Minibinder edits against a bacterial YjbQ family protein

Target, a YjbQ family protein: MSVTEIFDVRTTTRIETIDITSLVRSAIRKSGVDSGLACVFCPHTTAGLTIQENSDPKVKADLVGHLGKVVPHDGGYVSAEANSDAHIKSSIIGASMTLIVDAGKPVLGTWQALYFCEFDGPRSRRVMVRVIAG

Starting binder: MTFEEAKEELLEEAIEDAADAIKNLSEDEFDEFMVKNFLRFQSKIIEIAKRYSDEKLGRELQQRFDMAQNSIYRAYYEEHGEDFQ

The predicted pose of the binder on its target:
Amino acid sequence: MSVTEIFDVRTTTRIETIDITSLVRSAIRKSGVDSGLACVFCPHTTAGLTIQENSDPKVKADLVGHLGKVVPHDGGYVSAEANSDAHIKSSIIGASMTLIVDAGKPVLGTWQALYFCEFDGPRSRRVMVRVIAG
Amino acid sequence: MTFEEAKEELLEEAIEDAADAIKNLSEDEFDEFMVKNFLRFQSKIIEIAKRYSDEKLGRELQQRFDMAQNSIYRAYYEEHGEDFQ
């Protein structure tokens, strides 16, 4: 029987990335699934998930910085909410990831990690992981 | 205590705990250690960020911890004769 693991991810700044790969590895290991798929889901409209390089922090700084140029905080949005940029960034980045599971581990390239992207922090956030055999 | 001292204390603790885990834990135990480490240090990072009332410091600590975790994974798999995936 598959079980959905839920993890707390607490953020400290309005915009930040957090490497959550360890949470996903643990969820996959705990599932007992050797081969299959893992769905990682961010149930928030102002945060998202992405896979990115884990060796040079400037790459993620460039990603976040250029998202802020394309979707500025004060971009003249029609919504009365003060965080429209965070909602847009969430939609651009995406809320879910599907990972291939092999040998009880997520298949990631040598330089890949899974990042939780906060766009409207600080907040208490959740990340959900569900693993299925196949 | 200064921010730099708090940062060094946090990183020093992470390195000390990881050294034993790298050598002695099975892969299942190591994955569990890493998630417990994530949750524990998440709380420590929040405490330090609040203590110094500086948003940039919280982000710096998180970045440094992420890099430490990556290094710990690489060291674990190198110790046990496997490629990091």

The binder meets the target through helices 2 and 3 and its C-terminal loop. The site has a hydrophobic patch formed by target V9, I18, I20 and L23. Around it lie the target's R10–T13 stretch, a helix bearing R25 and R29, and loops carrying N54, P57, K105 and W111.

All structures and binding outcomes here are computed, with no experiment behind them. Each mutant is made from, and compared with, the best design so far, called the template.

1. E82K reverses a charge in the binder's C-terminal loop, where E82 forms a salt bridge with target K105. Computed binding is about the same, and the starting design remains the template. K82 finds no lasting partner, and binder E27 also loses its bridge to K105, while the backbone of binder D83 gains a hydrogen bond to that lysine. The E82 ion pair appears dispensable, as exposed pairs often are.

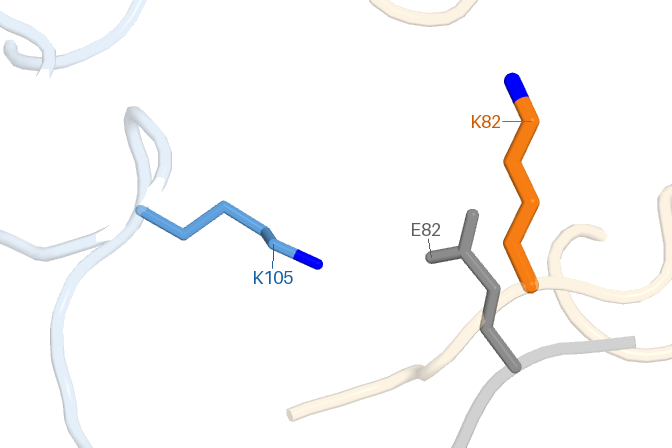
E82K beside target K105, with the old side chain in gray, the new one in orange and the target in blue. Each close-up shows one of several predicted models, with close polar atoms joined by dashes; some don't hold up in repeat predictions, and the text doesn't count them.

2. L39F enlarges a helix 2 leucine that only grazes target D8. The mutant is expected to be a stronger binder and becomes the template. F39 rests against target F7 and L23, and binder Q69 gains a hydrogen bond to target S22, although binder Q42 loses one to the target D8 backbone. The ring probably reaches nonpolar surface that leucine leaves uncovered.

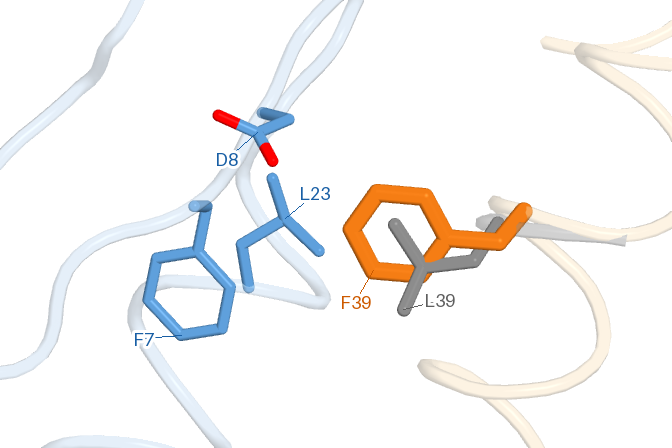
L39F with target F7, D8 and L23.

3. I46V trims a methyl group from a helix 2 residue lying against target R10 and T12. Predicted affinity holds steady, and the edit is not kept. Valine reaches the same partners; elsewhere, binder A49 meets target T12 and binder F38 loses touch with target I20. A smaller branched side chain seems sufficient here.

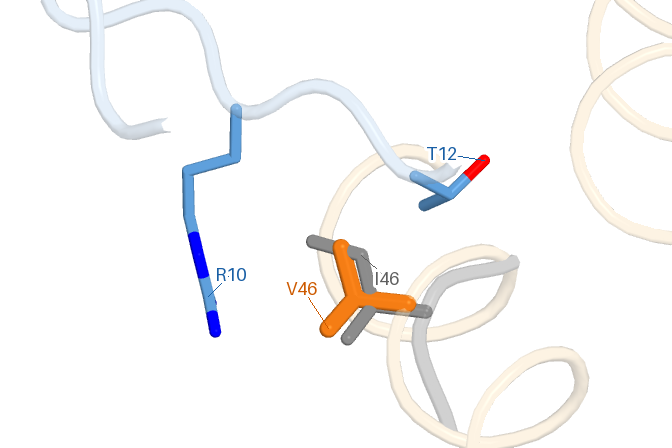
I46V with target R10 and T12.

4. F84L replaces a ring in the binder's terminal loop that brushes target R25. The modelled interface is essentially unchanged in quality, so the template stays. Leucine makes the same glancing contact, suggesting that the ring contributes little.

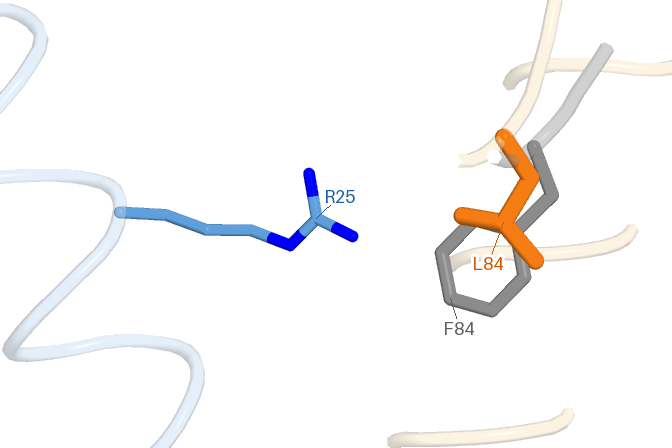
F84L beside target R25.

5. Q63D puts an acid on helix 3, where glutamine leans on target P57. Computed binding stays level, and Q63 is retained. D63 keeps the proline contact and adds a salt bridge to target K60. However, binder D66 now sits close to the like-charged target D19, and binder R74 leaves target W111. These costs may cancel the benefit of the new ion pair.

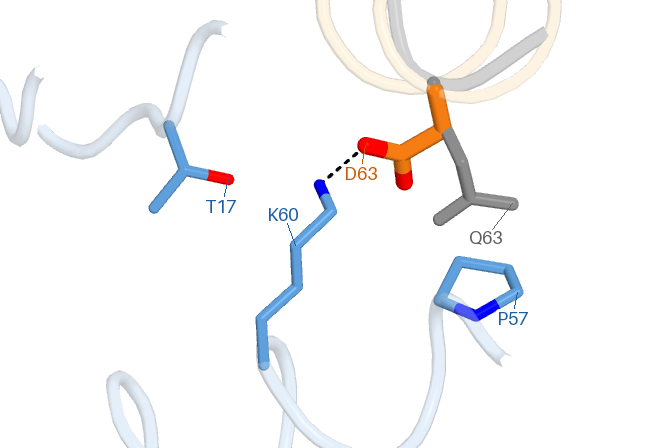
Q63D with target T17, P57 and K60.

6. D66N neutralizes a helix 3 aspartate that touches target D19 and hydrogen-bonds to its backbone. This is a comparable predicted binder and is not carried forward. The amide, which can donate as well as accept, bonds to the backbone of target T17 and D19 and contacts I18. Target R25 gains polar partners, while the bond from binder Q69 to target S22 disappears. A richer contact network need not raise predicted affinity.

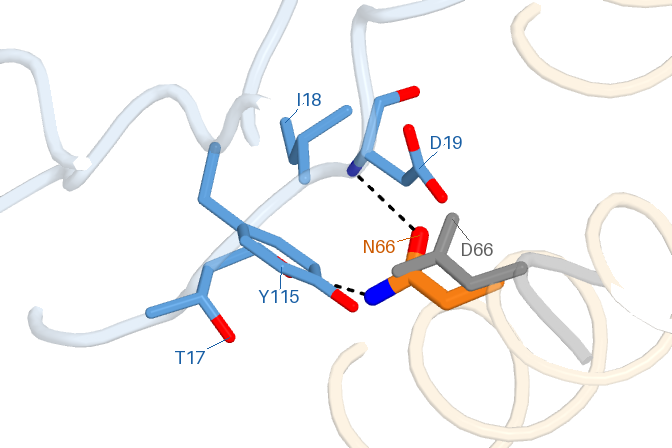
D66N with target T17, I18, D19 and Y115.

7. D28N/M34I/Q42I/R74M alters both contact helices. In the template, D28 pairs with target R29, M34 skims target S22, and R74 lies against target W111. Q42 covers target V9 and R10 and hydrogen-bonds to the R10 backbone. The modelled interface deteriorates sharply, and the mutant is dropped. It cannot be placed reliably on the target, so its contacts are unknown. Removing a charge and a hydrogen-bonding amide is a plausible cause, but no single edit can be blamed.

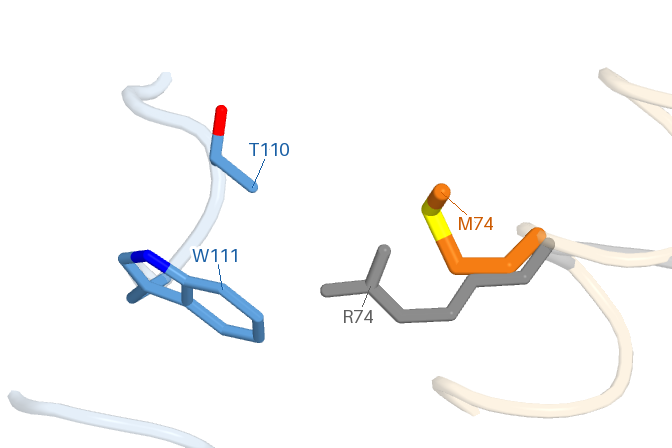
R74M near target T110 and W111, with the mutant laid onto the template's pose.

8. Q62I places a branched hydrophobic residue on helix 3, where glutamine contacts target I18. Computed binding goes down steeply, and the template keeps Q62. Isoleucine still touches I18 and adds target E16; binder S43 gains a hydrogen bond to target R10, and binder Q69 loses its bond to target S22. These contacts do not explain so large a drop. Branching near the backbone may fit poorly at this point in the helix.

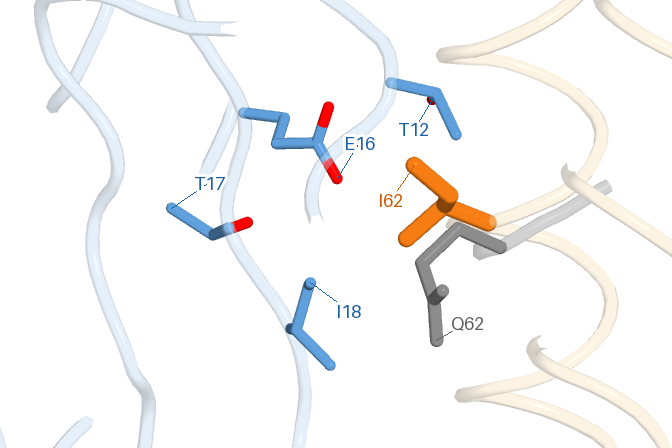
Q62I with target T12, E16, T17 and I18.

9. F38Y/F39L/R59Y/Q85V spans helix 2, helix 3 and the tail. F38 sits on target I18, I20 and L23, and F39 on target F7 and L23. R59 lightly touches target T12, T13 and I15, while Q85 meets target L108. The result is a much poorer predicted binder, which is set aside. Y38 loses I20, L39 has no persistent contact, and binder Q42 loses its bond to the target R10 backbone. Y59 reaches target E16, and V85 meets target R25 and V107. Undoing the edit of mutant 2 probably contributes, and a hydroxyl on the hydrophobic patch may add to the cost, though the effects cannot be separated.

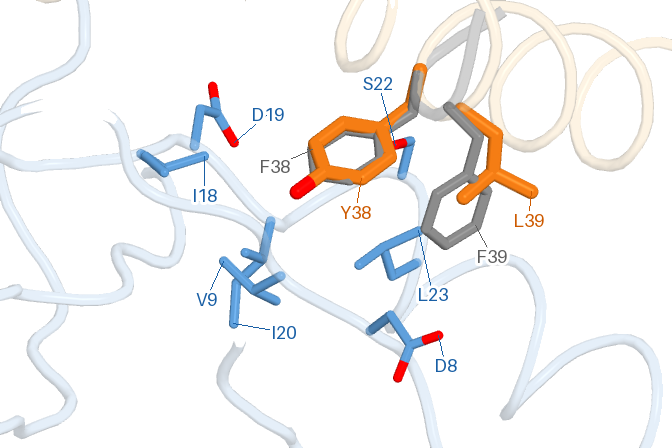
F38Y/F39L with target D8, V9, I18, D19, I20, S22 and L23.

10. E27K reverses a helix 2 charge that forms salt bridges with target R29 and K105. The edit is expected to reduce affinity and is not adopted. K27 still lies against R29, but both bridges are gone. Lysine likely suits this basic corner poorly, and the contrast with E82K suggests that the binder's acids are not equally important.

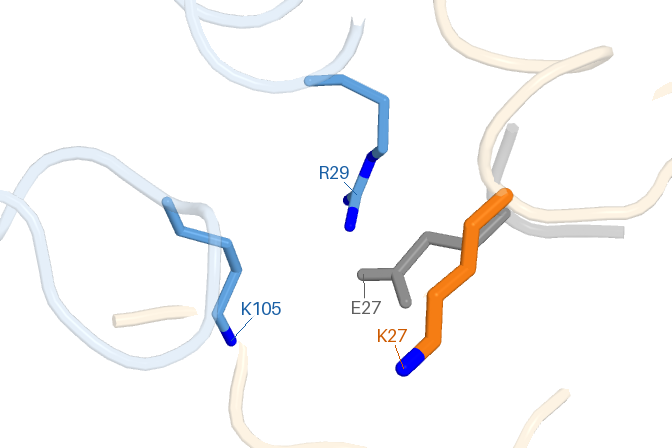
E27K with target R29 and K105.

11. D31Y/F38W/E55D/Y73K edits the middle and edges of the interface. On helix 2, D31 pairs with target R29 and F38 covers target I18, I20 and L23. On helix 3, E55 touches target T13 and Y73 lies along target S22 and R25. The mutant is expected to be a far weaker binder, leaving the template in place. No trustworthy bound arrangement emerges. Tryptophan could crowd the patch, and losing an acid while adding a lysine could be unfavorable near the target arginines, but neither idea is tested alone.

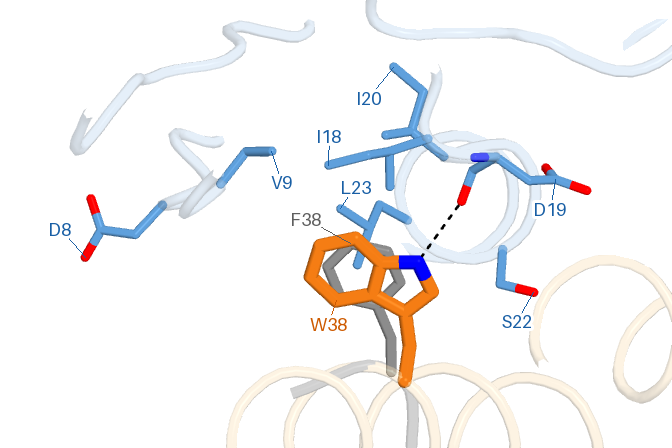
F38W with target D8, V9, I18, D19, I20, S22 and L23.

12. I46D brings a carboxylate to the helix 2 position that rests on target R10 and T12. Computed binding goes down, so the edit is discarded. D46 keeps T12 but loses R10, forming no salt bridge despite the opposite charges, and binder R74 parts from target W111. Since valine is tolerated, this position probably needs nonpolar contact with the arginine side chain more than it needs a countercharge.

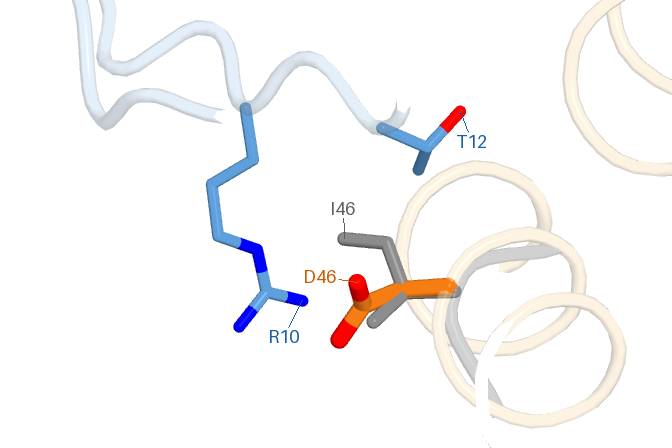
I46D with target R10 and T12.

13. I46V/G58S/Q69M/F84Y combines the earlier valine with edits in helix 3 and the tail. I46 contacts target R10 and T12, G58 is barely within reach of T12, Q69 hydrogen-bonds to target S22, and F84 brushes target R25. The modelled interface improves, and all four edits enter the template. V46 keeps R10, while the others make only faint contacts: S58 with target T12 and T13, M69 with S22, and Y84 with R25 and target T110. Elsewhere, binder Q42 regains its bond to the target D8 backbone, binder A49 meets T12, and binder R74 bonds to target N54. The gain may come from a subtle reseating of the helices. I46V alone was neutral, and the credit belongs to the set.

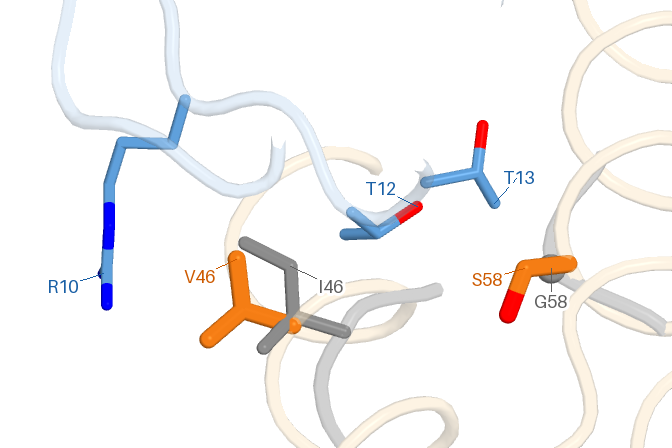
I46V/G58S with target R10, T12 and T13.

14. L10F enlarges a helix 1 residue that has no sustained contact with the target. Predicted affinity is about the same, and L10 stays. F10 also remains off the interface, which fits the outcome. Farther away, binder Y77 settles against target R25 and binder E82 loses its bridge to target K105.

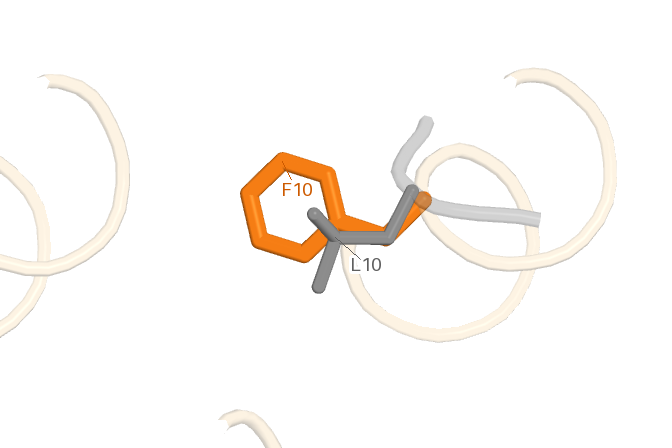
L10F, with no target residue near enough to draw.

15. L57Q swaps a helix 3 leucine, which does not steadily touch the target, for a polar residue. The edit is expected to enhance affinity and joins the template. Q57 has no regular target partner either. Binder D31 gains a salt bridge to target R25, binder R59 meets target E16, and binder Q85 bonds to the target L108 backbone, while the bridge from binder E82 to target K105 is lost. Local contacts do not explain the gain; an indirect effect on how the helices sit is possible.

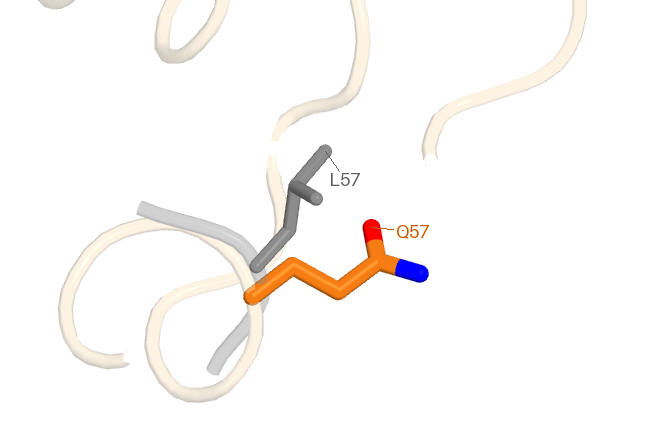
L57Q, with no target residue within drawing range.

16. Y84V shrinks a tail residue that grazes target R25 and T110. Computed binding shows no clear change, and the template keeps Y84. Valine only skims T110, and the recently gained links from binder D31 to target R25 and from binder Q85 to the target L108 backbone disappear. Neither link seems essential, and, as with F84L, a ring at position 84 appears optional.

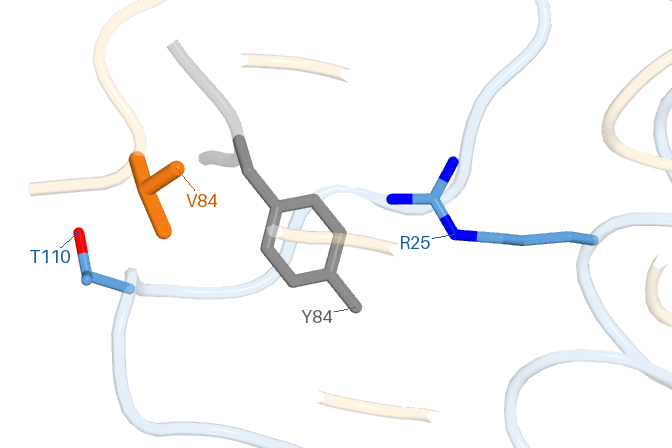
Y84V with target R25 and T110.

The best design is mutant 15, which carries L39F/I46V/L57Q/G58S/Q69M/F84Y. It is expected to be a much stronger binder than the start, and its interface is modelled with confidence.

Final binder: MTFEEAKEELLEEAIEDAADAIKNLSEDEFDEFMVKNFFRFQSKIVEIAKRYSDEKQSRELQQRFDMAMNSIYRAYYEEHGEDYQ

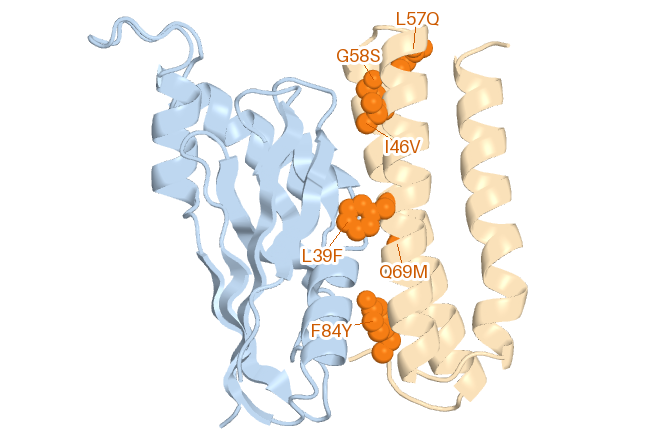
The final complex, with the target in pale blue, the binder in pale orange and side chains that differ from the start as orange spheres.

The predictions favor a hydrophobic center on helix 2, with binder V35, F38 and F39 covering target F7, I18, I20 and L23. Phenylalanine at 39 has the most direct support. Binder position 46 suits isoleucine or valine against target R10. The basic edge formed by target R25, R29 and K105 calls for acids at binder 27, 28 and 31, although only 27 is tested alone. Around the center, the best model keeps binder Q62 on target I18 and uses binder Q42 and D66 to hydrogen-bond to the target backbone, with asparagine serving about as well at 66.

Binder positions 10, 63, 82 and 84 tolerate the replacements tried, and glutamine is favored over leucine at 57 despite lying off the interface. The predictions argue against lysine at 27, aspartate at 46 and isoleucine at 62. Replacing F38 or Q42 also warrants caution, though that evidence comes only from combined edits.